Biochemist: A phenylalanine sits in a loop of the target, a DUF7352 domain-containing protein, with an aspartate and a proline just before it and another aspartate after. A 64-residue minibinder is modelled against it.

The target sequence is MKTIHKFRLEPGKEPTTLTLKEGYRVVRSEYIVPHKAVYLWVEQPLNVTTPTLERQFRVAHSGEPVPDSYEYLDTALDPFDPEAYHVFAVPVGEESLFNPAGEGASNDTLSRHNWQHTAIS

The binder starts as GYYYKYIDRGIELAYELPPEEAIAAFRRYQEERGASEADIAFMMDYYERNIIRVVAEDKRAAAQ

Backbone model:
Amino acid sequence: MKTIHKFRLEPGKEPTTLTLKEGYRVVRSEYIVPHKAVYLWVEQPLNVTTPTLERQFRVAHSGEPVPDSYEYLDTALDPFDPEAYHVFAVPVGEESLFNPAGEGASNDTLSRHNWQHTAIS
Amino acid sequence: GYYYKYIDRGIELAYELPPEEAIAAFRRYQEERGASEADIAFMMDYYERNIIRVVAEDKRAAAQ
């Protein structure tokens, strides 16, 4: 059995680390306007015995350089701003050792939910 | 553009008010600022389909 979850990608030049099941598949990205953030939809096996691995994903603006080895996945558009956010996978072996703990949980992890932090212009 | 200038207020209203009240308040906000009916209609269709839904999910999650 399989399912799809969404994961928030951190803004900026440093990749976001996600803990994913082997056999995962990136489905698409989207910019979620109330959250002011790019999300990645990832299909994963539901089998509890399937091993996990860590993968890094980079979000870059148009014109921002990324290493040649990064794999382009998708582009998310902000419908209210001319910004485009390009999502890349960092290849295994080039991943940064500096990284905040990845958010593998759904967006429903509530202890740090902060819905009054809508976008501020 | 016009739409991004107002959408931040729309997002705030969606978190502060129940859905039907937020929709009415955001429409009124745009009317008071001189938006055309065509612009409001386009924005309100997007708002109801995309902003209200996402915010409602956030609020439901927070209630648990």

Structural biologist: That is the target's F80, and the site also includes its V33, P34, H35 and K36. All structures here are computed, and so is every verdict on whether a mutation helps, harms or preserves binding.

Biochemist: Take R33K/V54T. The binder's R33 has no stable contact, while V54 rests against target P34.

Structural biologist: That design scores about level with the parent sequence, which stays. The binder moves, and T54 touches both P34 and H35 of the target. Threonine is branched like valine, which may explain the tolerance.

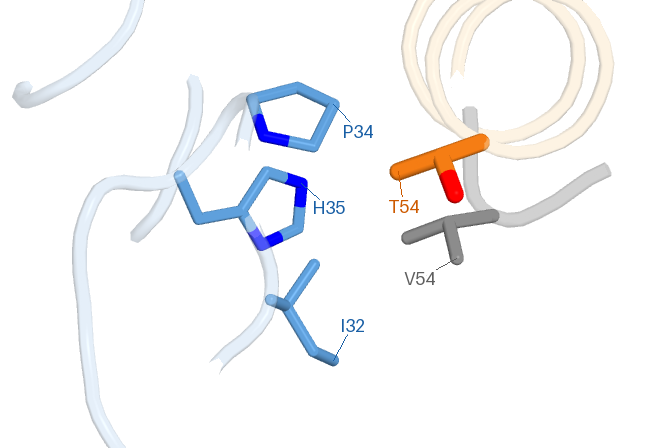
V54T near target I32, P34 and H35, with the old side chain gray, the new one orange and the target blue. Here and below, any dashes link polar atoms that lie close in one sampled model; the discussion ignores those that don't recur across predictions.

Biochemist: What about D58F/A62K? D58 touches and hydrogen-bonds to target H35; A62 has no steady partner.

Structural biologist: It scores below the parent and cannot be placed reliably. Phenylalanine cannot make that hydrogen bond, a plausible cost.

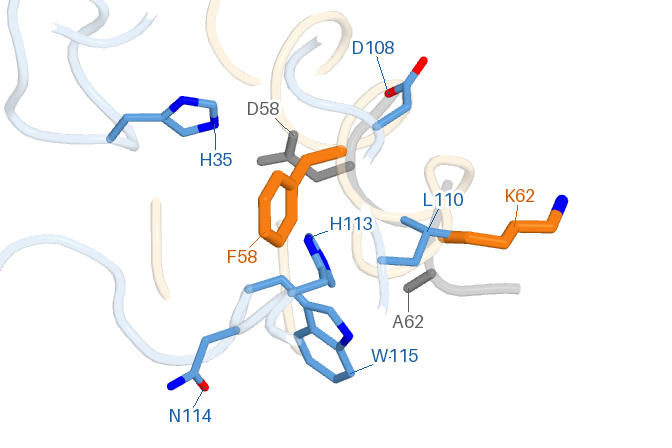
D58F/A62K overlaid on the parent's pose, near target H35, H113 and W115.

Biochemist: And D58N/A62V, at the same positions?

Structural biologist: Below the parent too, with an uncertain pose. Asparagine keeps aspartate's size but loses its charge, so the charge may matter, though V62 could also contribute.

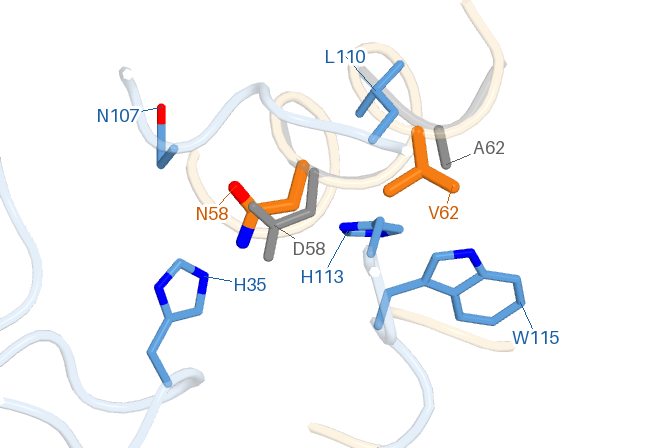
D58N/A62V overlaid on the parent's pose, near target H35, H113 and W115.

Biochemist: Y46I/I51M/D58Q changes the H35 partner, plus Y46, which lies against target P79 and F80, and I51, which meets target V33 and P34.

Structural biologist: The design falls below the parent, and no dependable pose emerges. With so much of helix 3's contact face altered, no single mutation can be blamed.

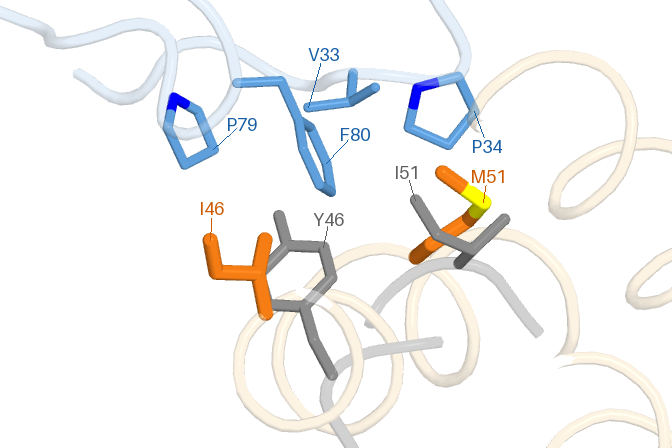
Y46I/I51M near target V33, P34, P79 and F80.

Biochemist: Y46F/D58H puts rings at both positions, beside the target's F80 loop and H35.

Structural biologist: It scores below the parent, its placement unresolved. Y46 gives up only a hydroxyl, so I suspect the lost carboxylate at 58, but the two aren't separated.

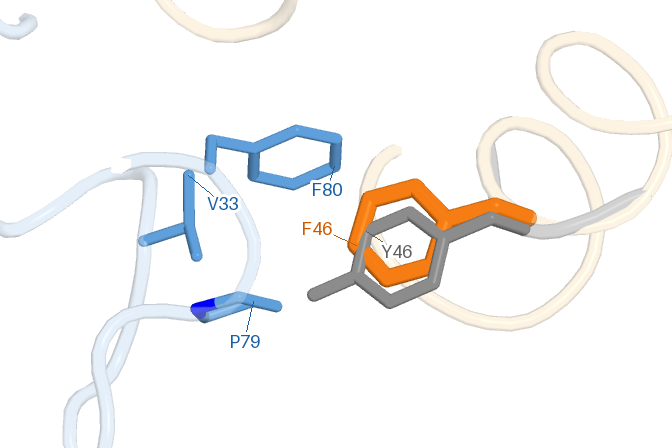
Y46F overlaid on the parent's pose, near target V33, P79 and F80.

Biochemist: In D8S/V54L, the original D8 forms a salt bridge with target K36, and V54 touches target P34.

Structural biologist: This one comes in below the parent, without a trustworthy pose. Serine cannot supply the negative charge, and leucine may fit P34 differently.

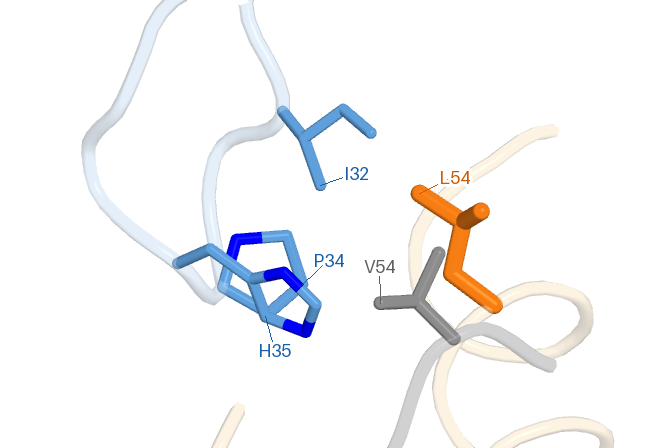
V54L near target I32, P34 and H35.

Biochemist: How about Y4E/I51S/D58E? Y4 touches target F80, I51 covers target V33 and P34, and D58 bonds to H35.

Structural biologist: The score is below the parent's, and the model cannot settle on a pose. Turning Y4 and I51 polar probably strips cover from the target's nonpolar surface.

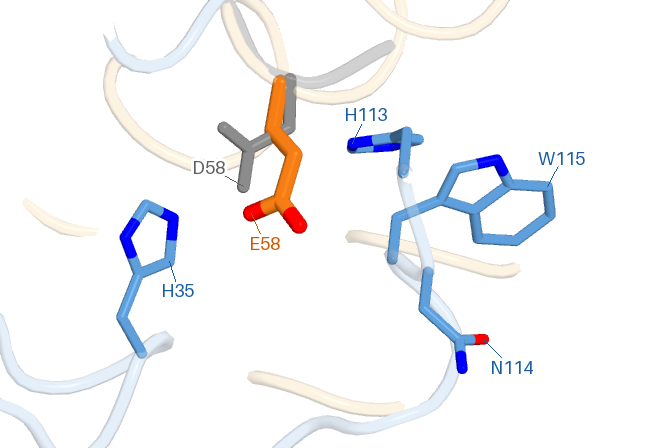
D58E overlaid on the parent's pose, near target H35, H113 and W115.

Biochemist: I51W/A61R enlarges the residue over target V33 and P34, along with an alanine that has no stable contact.

Structural biologist: It scores above the parent and takes its place. The binder repositions: W51 keeps V33 and P34 and also reaches F80, while I11 loses target V33. The broad indole may help by bridging those patches. R61 lies near target K6, a like charge, which offers no obvious benefit, but neither mutation is isolated.

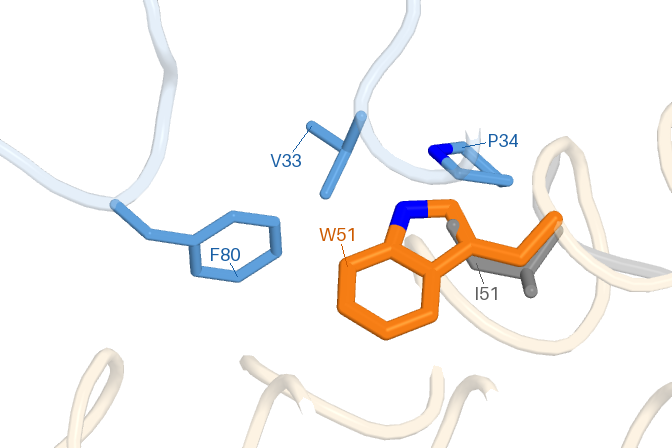
I51W near target V33, P34 and F80.

Biochemist: From that parent, I7M/D58E? I7 leans on target F80, and D58 still bonds to H35.

Structural biologist: Far below the parent, with no reliable placement. Glutamate keeps the charge, so its extra length may spoil the geometry, or flexible methionine may support F80 less well.

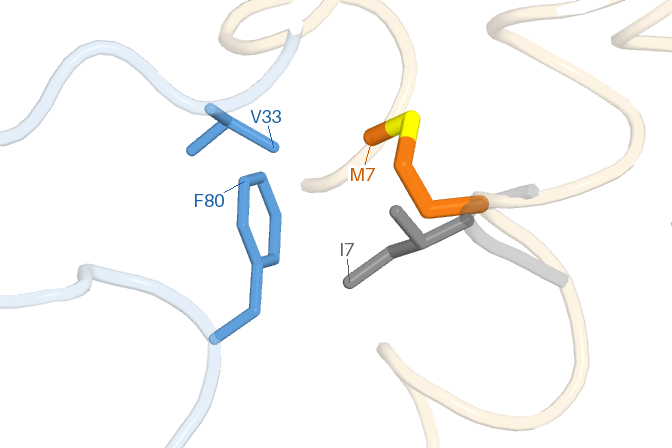
I7M overlaid on the parent's pose, near target V33 and F80.

Biochemist: G1S/A35V changes two binder loop residues, neither in steady contact with the target.

Structural biologist: The design scores above the parent, and both mutations carry forward. S1 hydrogen-bonds to the backbone of target F80 and to target D81, and Y4 gains contact with target D78. V35 still has no partner, so serine anchoring the binder's N-terminus is the likelier explanation.

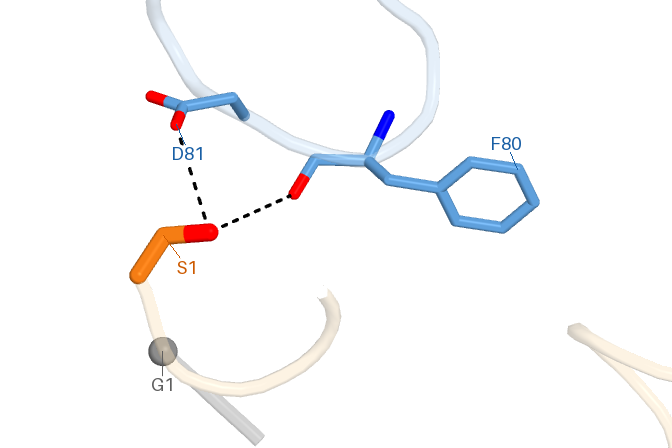
G1S near target F80 and D81.

Biochemist: Consider I7H/M43L/W51I. All three original residues touch target F80, and W51 also covers V33 and P34.

Structural biologist: That lands far below the parent, and the pose is uncertain. Reshaping F80's surroundings all at once, including a polar histidine at 7, may disrupt its nonpolar seat.

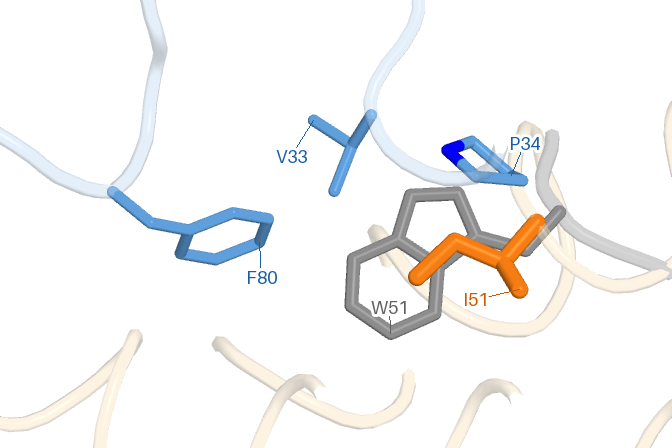
W51I overlaid on the parent's pose, near target V33, P34 and F80.

Biochemist: And I11H/F42T? In this parent, I11 meets target V33 and P34, and F42 touches target F80.

Structural biologist: It scores far below the parent. The binder shifts, leaving H11 with only P34. T42 still touches F80, but Y4 and I7 lose it, and I7 picks up V33. More polar side chains seem to suit these nonpolar patches poorly.

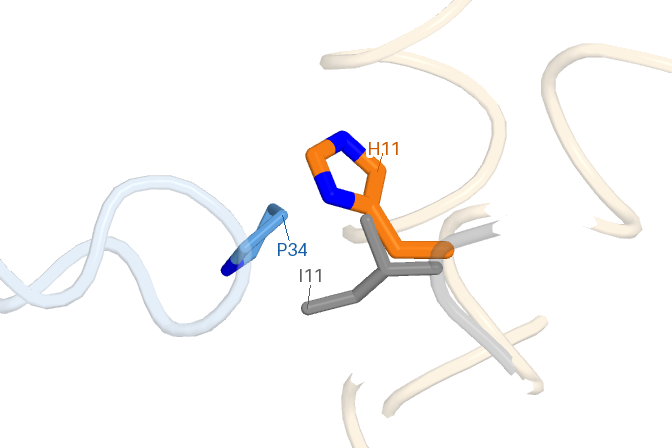
I11H near target P34, with the old binder overlaid on the new pose.

Biochemist: N50H/W51I/R53P swaps the tryptophan spanning target V33, P34 and F80, plus two neighbours without stable contacts.

Structural biologist: This scores above the parent and becomes the new parent sequence. I51 holds V33 and P34, but neither it nor M43 keeps a firm contact with F80. H50 and P53 have no steady partners, so the contacts don't explain the gain. Evidently tryptophan isn't required at 51 in this setting.

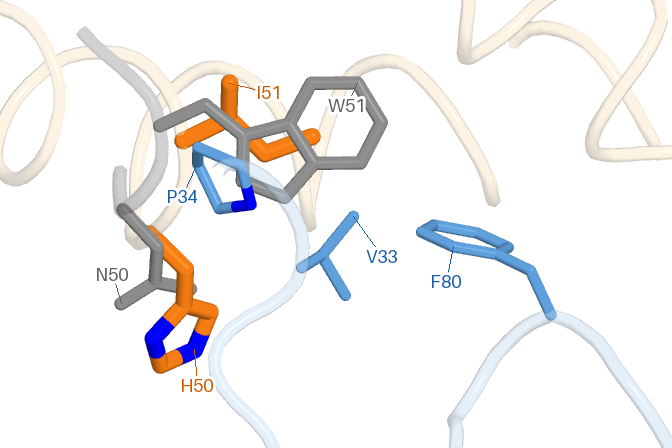
W51I/N50H near target V33, P34 and F80.

Biochemist: What of Y4R/I11E/F42I? Y4 now touches target V33, K36, D78, F80 and D81, and hydrogen-bonds to D78. I11 covers V33 and P34; F42 meets F80.

Structural biologist: The score drops far below the parent's, with no credible pose. Arginine might pair with the aspartates, but it probably cannot replace tyrosine's ring, and E11 would bring a charge to a nonpolar surface.

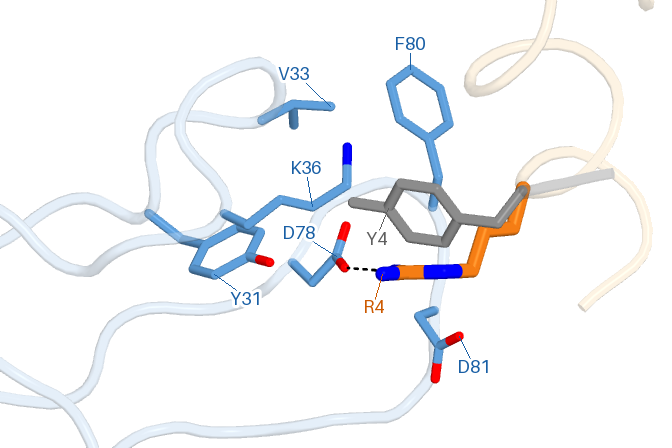
Y4R near target V33, K36, D78, F80 and D81.

Biochemist: S1K/Y46L replaces the serine bonded to target F80's backbone and the tyrosine against target V33, P79 and F80.

Structural biologist: It is far below the parent. K1 has no steady contact, and L46 keeps only P79 and F80. In the altered pose, M43 and I51 reach F80 and H50 reaches P79, but Y3 loses F80 and Y4 loses V33 and K36. The new contacts apparently don't make up for a loosened helix 1.

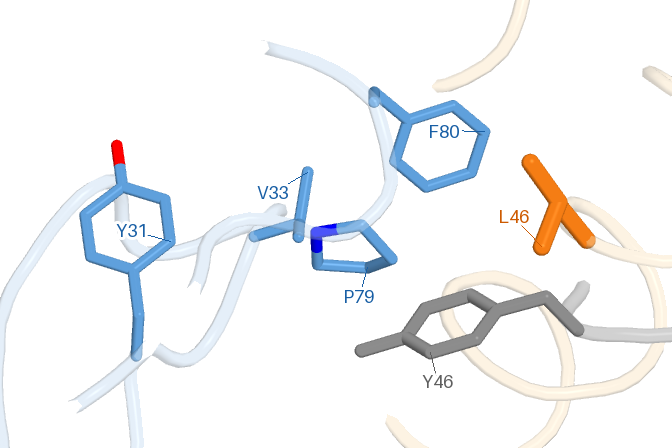
Y46L near target Y31, V33, P79 and F80.

Biochemist: And M43I/Y46E? M43 only grazes target F80, while Y46 spans V33, P79 and F80.

Structural biologist: This design scores far below the parent. I43 remains marginal, and E46 retains just F80. The binder moves: Y4 gains a backbone hydrogen bond with F80 and I51 touches it, but S1 and Y3 lose their hold there, and Y4 loses V33. A carboxylate is probably a poor substitute for a ring beside this nonpolar, acid-flanked patch.

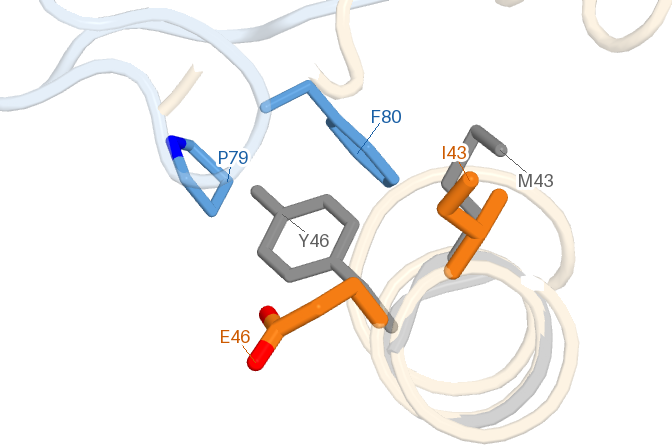
Y46E/M43I near target P79 and F80, with the old binder overlaid on the new pose.

Biochemist: In Y3H/I11V, the original Y3 lies against target F80, and I11 against target V33 and P34.

Structural biologist: The result sits far below the parent. With the binder displaced, H3 hardly reaches F80, V11 keeps only P34, Y4 loses V33, and F42 loses F80. Both replacements are smaller, so they may leave the interface underfilled.

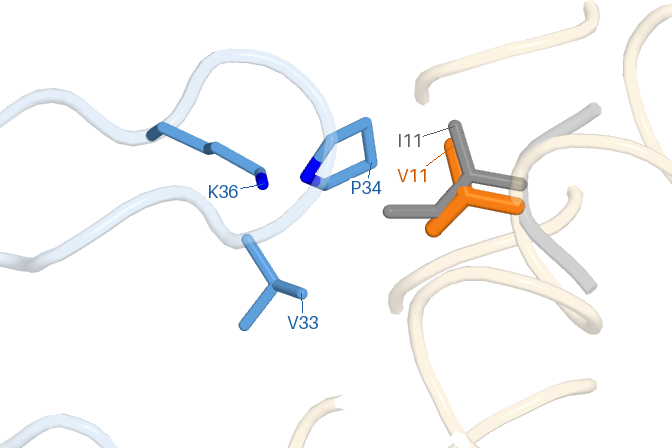
I11V near target V33, P34 and K36.

Biochemist: Which design comes out best overall?

Structural biologist: The one carrying G1S/A35V/N50H/R53P/A61R, with position 51 back to isoleucine. It scores far above the start, and its predicted interface is confident.

Its sequence is SYYYKYIDRGIELAYELPPEEAIAAFRRYQEERGVSEADIAFMMDYYERHIIPVVAEDKRRAAQ

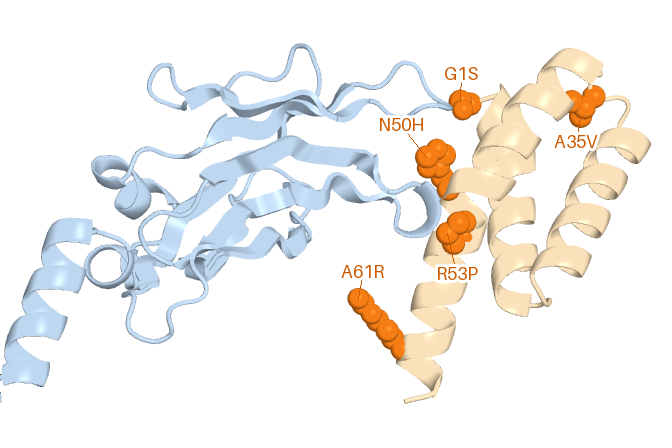
The final complex, with the target pale blue, the binder pale orange and side chains that differ from the start as orange spheres.

Biochemist: So what does this target want from a binder?

Structural biologist: The predictions favor aromatic and nonpolar side chains around target F80, supplied by the binder's Y3, Y4, I7, F42 and Y46. Target V33 and P34 suit nonpolar cover from I11 and I51, with V54 and V55 also against P34; tryptophan at 51 and threonine at 54 appear tolerated. Around that core, the favored polar links run from binder S1 to F80's backbone, Y4's hydrogen bond to D78, D8 to K36 and D58 to H35.

The predictions argue against shrinking the residues around F80 and V33, making them polar or charged, and replacing D58, even with asparagine or glutamate. Since every design combines mutations, those are patterns across designs rather than verdicts on single residues.